# Nanobody design against a Leuconostoc DUF6290 family protein

Target, a DUF6290 family protein from Leuconostoc: MTKTLHVRLSDDDYEQIKIYAEFDHMSLSDYVRKTALHQNLDTNLYERIIYHTTTIASFDIFTVKEALAGEWETFSRAQKVTIGKRFAKQITDNNKRGLDKIVFVTTPKNKPQRYQFIG

Starting nanobody (VHH), numbered sequentially along the chain: QVQLQESGGGLVQAGGSLRLSCAASGRTFNIELMAWFRQTPGKEREFVAAINWIQDVTLYADSVKGRLTISRGNAKNTVSLQMNVLKPDDTAVYYCAALDDDDDDATNYWGQGTQVTVSS

Backbone model:
């Protein structure tokens, strides 16, 4: 049994959601549904962080919070922890393969993990 | 505070080789990563290669894989870039960059650059 939800969006919000859905190779409807159900944070998180960092300069240092500025405060505490851990794991895996332009920066205890964009 | 000195640039025939070197001097806390970038006039600075001593990781731009090799130099806080099978497209100013990591700060330093010219 299928129900339909109608939502009004600003032009700016519509375009941003469209960009996110395209990065995940999803329809707008699928993207909105999975995001509302917290089901796609893992599948497109890397690409969203990479997308937001494409405007920073080479060699810049950043955190996940900075890369997701504007939407970071919409996440729960548990989501923030999950996002940070999963991004770190993806960077670790990519670095073992030599395929990534983002590397870890040694980070003091009790501070958010820092990364350096070298691409 | 930290100074980076590149050396080894010059003119070379296509197919030839060069070895660039970069040394960090001055007051350093912990040079964690050193990298090479390059820039041609009218274009943005392009990543070439990086080495991180702490993470034991080397990274390369796709355009240089298999031809250029970044490695630790003989002296502390020194990096080398072995450049083989050089092409005219490799002509650029090559910049050394370093991340010096302090407790609460991480600071990037850049060298003045060394010209590499590959003639056909």

All structures here were computed, and every binding outcome is a prediction drawn from a modelled interface, not a measurement.

## The CDR loops near target Phe59, Thr106 and Pro108

In the first trial, predicted affinity after E32Y/D101R/A106V stood below that of the starting design. Binder Glu32 in CDR1 had hydrogen-bonded to target Thr106 and packed against it and Val105. In CDR3, Asp101 had formed a salt bridge with target Arg114, while Ala106 only grazed the target. The variant could not be placed reliably. Lost hydrogen bonds or repulsion between arginines may have contributed, but no swap could be singled out.

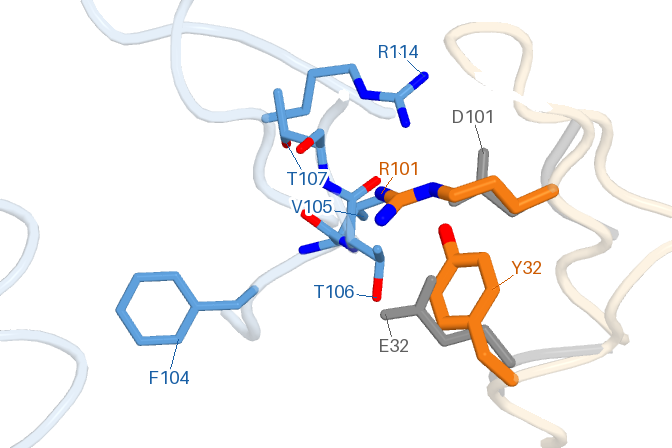
E32Y and D101R laid onto the earlier pose near target Val105, Thr106 and Arg114, with old side chains gray, new ones orange and target residues blue. These views use one predicted model apiece and draw its polar contacts as dashes; some don't hold up in repeat predictions, and the text doesn't count them.

I54V made no difference to predicted binding. Binder Ile54 in CDR2 only brushed target Thr106, as did the shorter valine, so the missing methyl group had apparently contributed little.

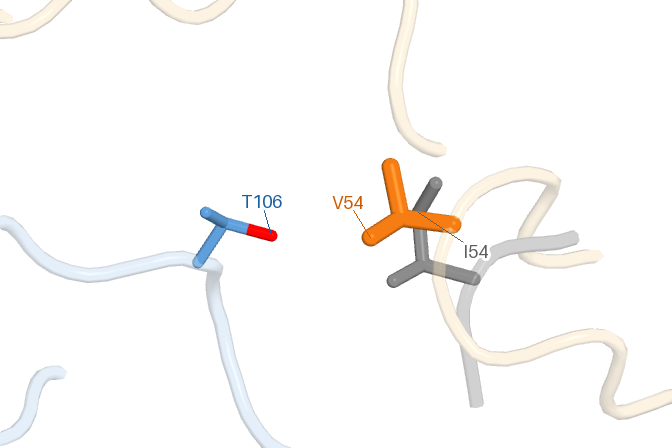
I54V beside target Thr106.

For A35G, predicted binding went down. Binder Ala35 in CDR1 had rested against Phe59, on a target strand, and the glycine variant had no dependable pose. Removing the methyl group probably left a gap beside the ring, and may also have loosened the binder's backbone.

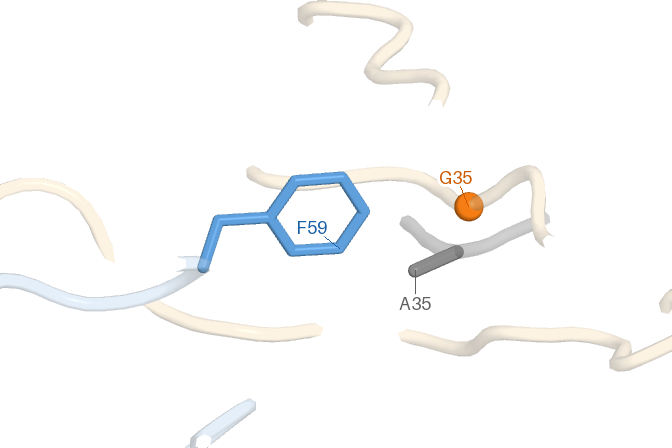
A35G beside target Phe59.

The D103L variant was expected to bind on par with the current lead, still the starting design. Binder Asp103 in CDR3 had made only glancing contact with target Pro108. The leucine's placement was uncertain, but trading charge for hydrophobic bulk brought no evident benefit.

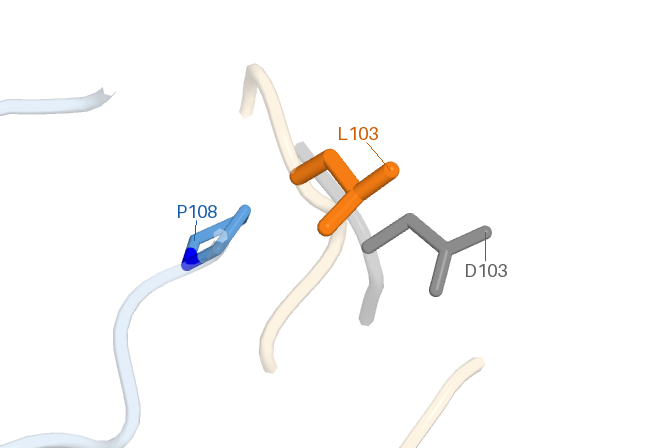
D103L beside target Pro108.

## CDR3 along target Val105, Arg114 and Gln116

With D101V, modelled binding came out far stronger than for the current lead, and the swap was kept. The binder gave up its salt bridge to target Arg114 for a valine lying lightly against Val105, Thr106 and Arg114, while binder Leu99 gained packing on target Ile61. Such modest contacts did not fully explain the gain. One possibility is that shedding water from the aspartate, in an already very acidic loop, had cost more than the salt bridge returned.

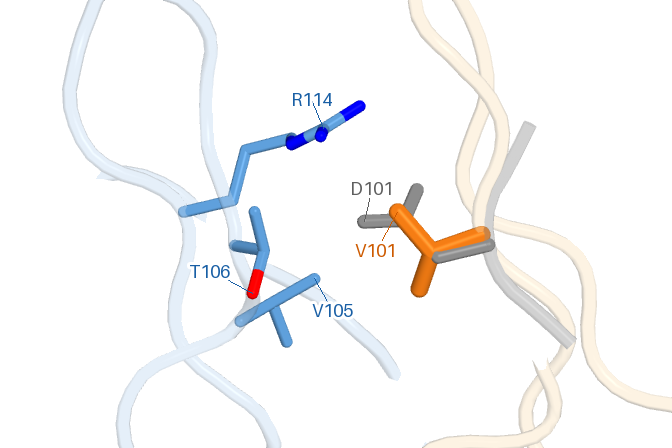
D101V among target Val105, Thr106 and Arg114.

Predicted affinity after L99F stood far below that of the current lead. Binder Leu99 in CDR3 had fitted against target Ile61, Val105 and Gln116, and with phenylalanine no trustworthy pose emerged. The site seemed unable to accommodate a larger, rigid ring, hydrophobic though it was.

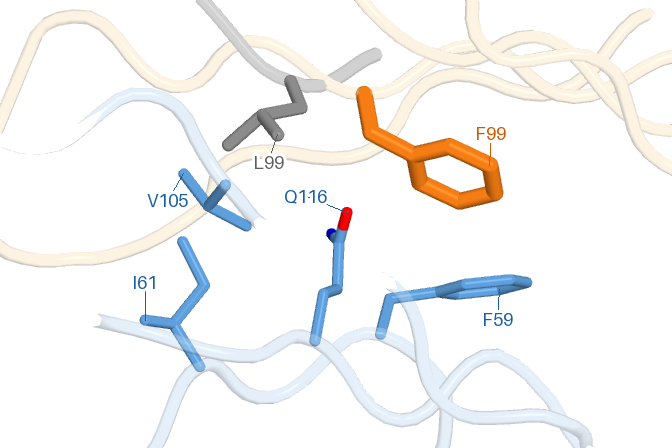
L99F among target Phe59, Ile61, Val105 and Gln116.

A97T weakened predicted binding. At the base of CDR3, both the binder's alanine and its replacement packed on target Phe59, so the contacts alone gave no explanation. Threonine's branch and hydroxyl may have suited the space beside the ring less well than a lone methyl group.

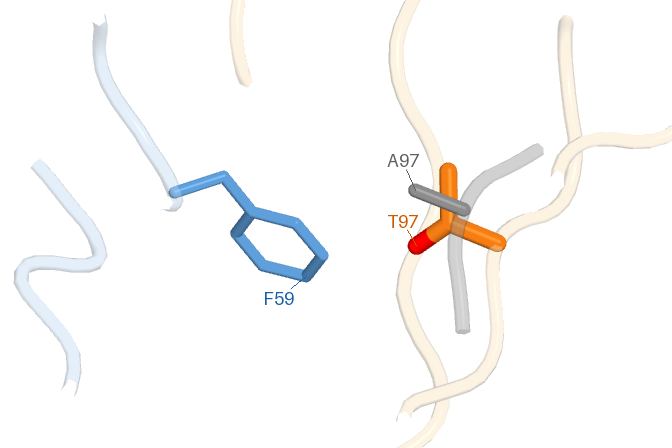
A97T beside target Phe59.

For D103G, predicted binding went up, and the variant became the current lead. Where the aspartate had skimmed target Pro108, binder Gly103 and its neighbor Asp104 now made backbone hydrogen bonds to target Arg114, although binder Leu99 lost contact with target Ile61. Glycine may have let CDR3 settle differently. Removing the charge was probably not enough by itself, since leucine had not helped here.

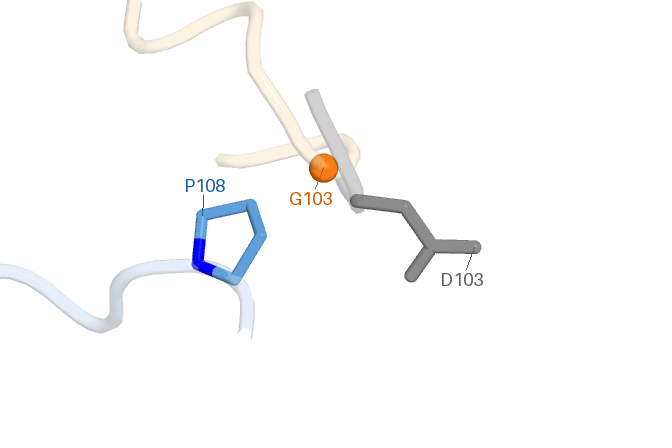
D103G beside target Pro108.

The L33P/G103I/D104L variant was predicted to bind far more weakly than the current lead. Binder Leu33 in CDR1 had packed on target Phe59, and Gly103 and Asp104 had supplied the backbone bonds to target Arg114. No reliable pose was found. Proline could have distorted CDR1, or the bulky pair could have reshaped CDR3, but the trial did not separate these effects.

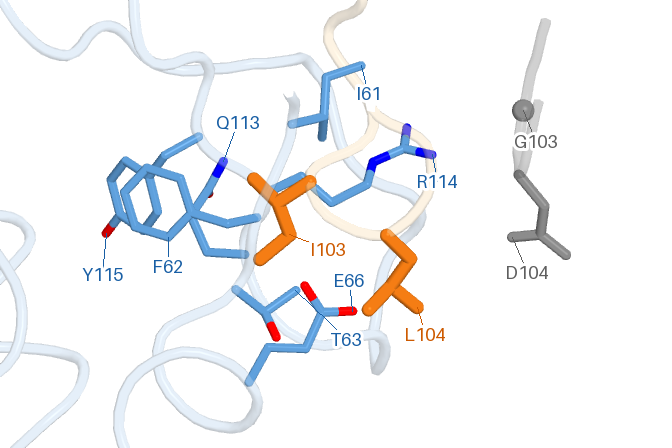
G103I and D104L laid onto the earlier pose near target Ile61, Gln113, Arg114 and Tyr115.

## The interface rim and the base of CDR3

With I54V, now tried on the newer background, computed binding came out about equal to that of the current lead. Either side chain again made only marginal contact with target Thr106, consistent with a peripheral position in the binder.

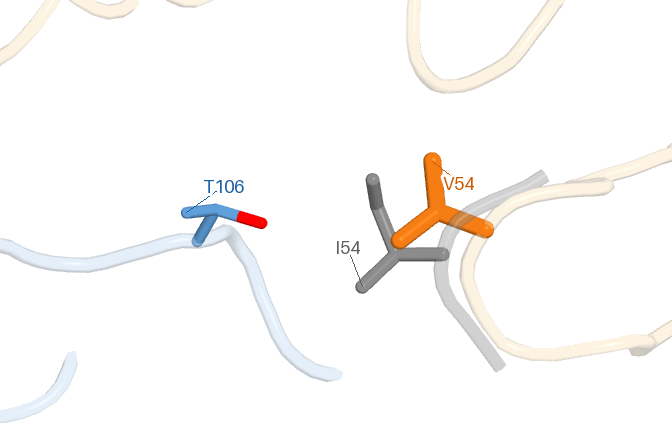
I54V next to target Thr106.

Predicted affinity after T28A stood level with that of the current lead. Neither threonine nor alanine at this CDR1 position made lasting contact with the target, so there was presumably little to gain or lose.

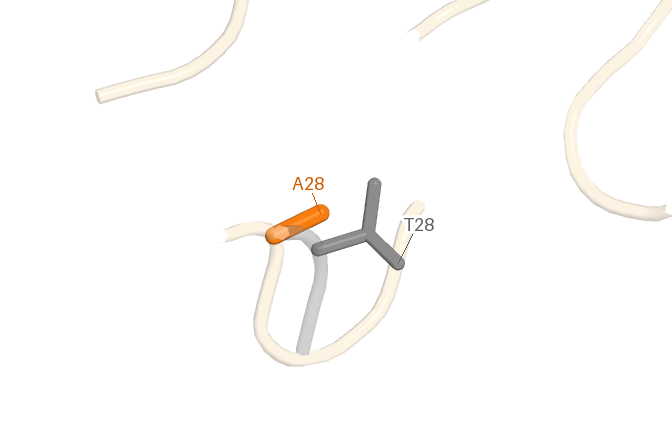
T28A, with no target residue close enough to be drawn.

N108V made modelled binding weaker. Binder Asn108 in CDR3 had packed on target Phe59 while hydrogen-bonding to that residue's backbone and to target Gln116. Valine preserved the packing, but its side chain could neither donate nor accept a hydrogen bond, which likely accounted for the loss.

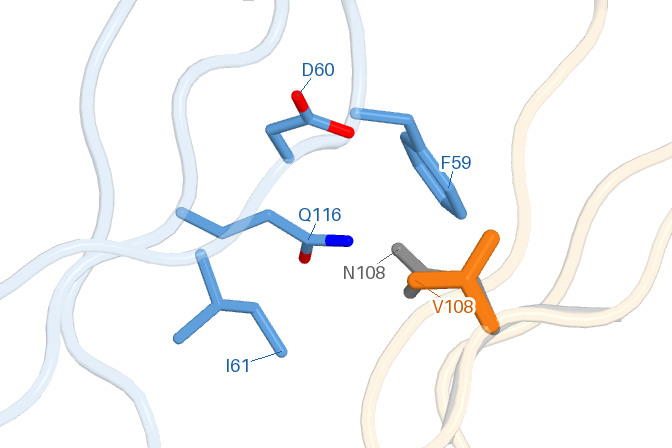
N108V near target Phe59, Asp60, Ile61 and Gln116.

For L99D, predicted binding dropped sharply. Binder Leu99 had been packing on target Val105 and Gln116, and the aspartate variant could not be positioned with confidence. A short, charged side chain would forfeit that packing and be costly to bury. Together with L99F, this suggested that both shape and hydrophobicity mattered here.

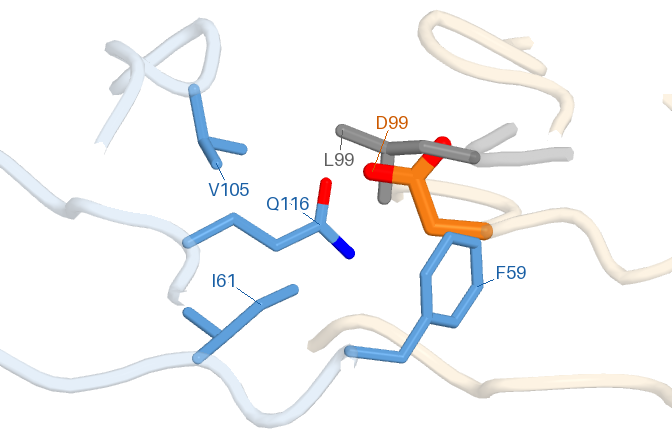
L99D among target Phe59, Ile61, Val105 and Gln116.

## Around target Asn95, Val103 and Phe59

The Q55L/L59F/D100Q variant was expected to bind more strongly than the current lead, and all three swaps were carried forward. In CDR2, binder Gln55 had grazed target Asn95 and Phe104, whereas leucine packed against the helical Asn95. Binder Leu59 had leaned on target Asp100, whereas phenylalanine spread across target Asn95, Gly98, Val103 and Ile118.

Binder position 100 in CDR3 had no steady contact before or after. Elsewhere, binder Leu33 gained packing on target Val103, and binder Val101 on target Thr106. Broader CDR2 packing was a plausible cause of the gain, but none of the swaps was tested alone.

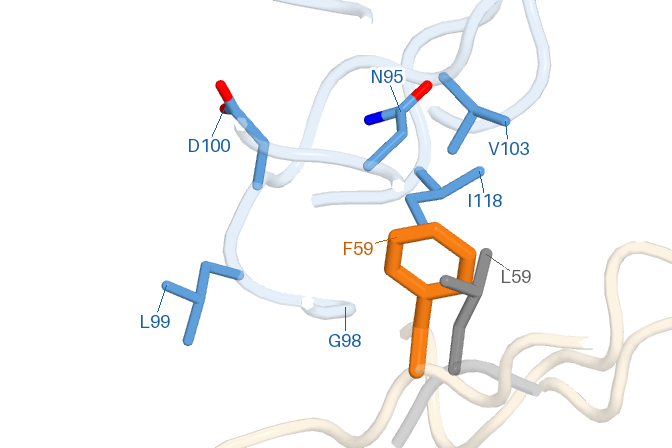
L59F among target Asn95, Gly98, Asp100, Val103 and Ile118.

With N52H, predicted binding came out about equal to that of the current lead, and the swap was not kept. Binder Asn52 in CDR2 had lain just within reach of target Val103 and Phe104. Histidine packed on the former and hydrogen-bonded to the backbone of the latter. The contacts did not explain why this brought no gain.

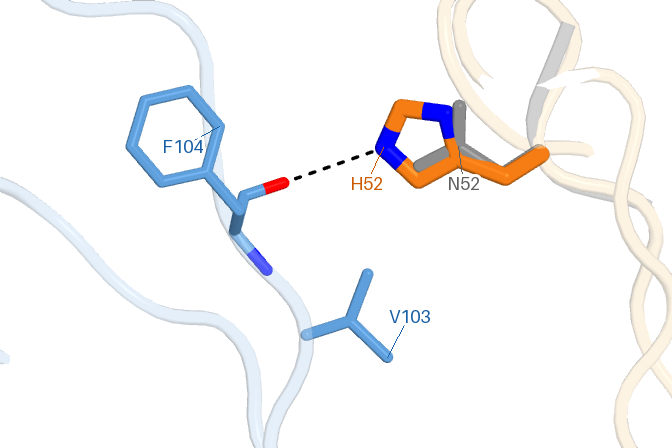
N52H beside target Val103 and Phe104.

Computed affinity after N108M stood far below that of the current lead. Like valine, methionine kept the packing on target Phe59 but lost the hydrogen bonds to its backbone and to target Gln116. The wider interface shifted too: binder Leu33 lost target Val103, Ala97 lost target Phe59, and Leu99 lost target Gln116. New packing of binder Phe47 on target Phe59, and of binder Phe59 on target Asp100, did not compensate. The longer side chain may have pushed the surfaces out of register.

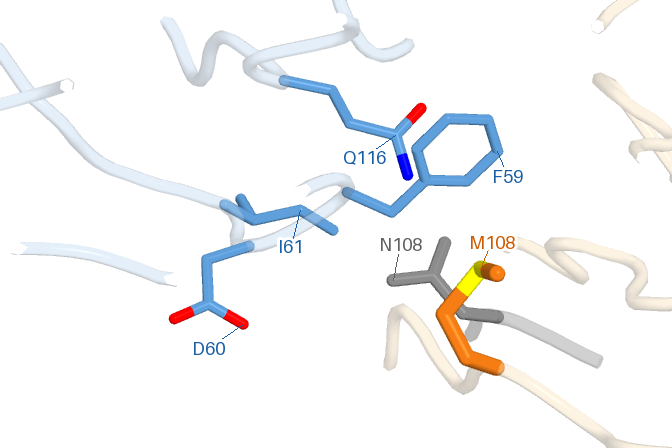
N108M near target Phe59, Asp60, Ile61 and Gln116.

G103V left predicted binding essentially unchanged, and glycine was retained. The binder's valine lightly touched target Pro108 and Lys111, and the backbone bonds from binder positions 103 and 104 to target Arg114 disappeared. Those bonds were evidently dispensable in this background, which cautioned against crediting them with the earlier D103G gain.

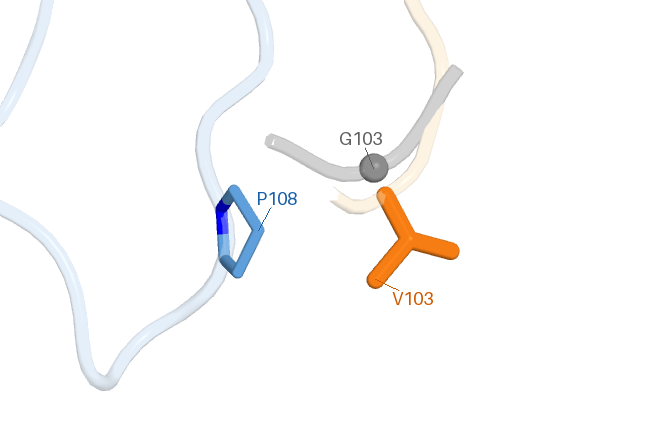
G103V beside target Pro108.

For L33I, predicted binding went down. Both side chains packed on target Phe59 and Val103, and binder framework residue Phe47 even gained contact with target Gly119. The contacts offered no clear cause, though isoleucine's branching close to the backbone may have fitted less comfortably.

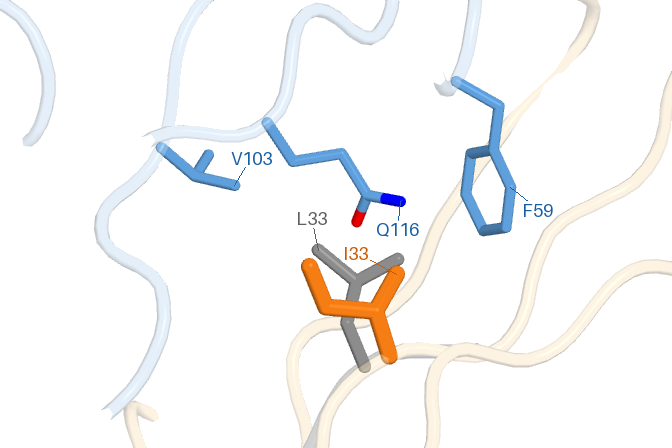
L33I near target Phe59, Val103 and Gln116.

## What the target wants from a binder

The best design overall carried Q55L/L59F/D100Q/D101V/D103G. It had a confidently modelled interface and was predicted to bind far more strongly than the starting nanobody.

Final sequence: QVQLQESGGGLVQAGGSLRLSCAASGRTFNIELMAWFRQTPGKEREFVAAINWILDVTFYADSVKGRLTISRGNAKNTVSLQMNVLKPDDTAVYYCAALQVDGDDATNYWGQGTQVTVSS

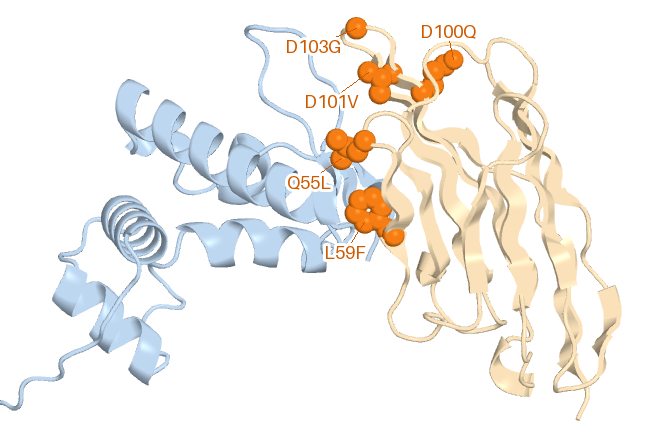
The whole final complex, with the target pale blue, the binder pale orange and side chains that differ from the start as orange spheres.

The predictions favored a close fit around target Phe59, which was enclosed by binder Leu33, Ala35, Ala97, Asn108 and the framework residues Phe37 and Trp110. Leucine was preferred at 33 and alanine at 35 and 97, where even small changes were penalized. Position 108 appeared to need a compact polar side chain able to hydrogen-bond with the target's Phe59 backbone and Gln116.

Along target Val105, Thr106 and Gln116, the models favored aliphatic residues in CDR3: leucine at binder position 99, and valine at 101 even at the cost of a salt bridge. Binder Glu32 kept its hydrogen bonding to target Thr106, and binder Asp104 formed a salt bridge with target Lys111, though neither was tested alone. Glycine or valine served about equally at binder position 103.

On the CDR2 side, the favored design placed leucine at 55 against target Asn95 and an aromatic ring at 59 reaching target Val103 and Ile118. That evidence came only jointly with D100Q. The swaps tried at binder positions 28, 52 and 54 mattered little.

Overall, the predictions argued against changing the size or branching of the small and aliphatic residues around target Phe59, putting a ring or a negative charge at binder position 99, or replacing binder Asn108 with a purely hydrophobic side chain.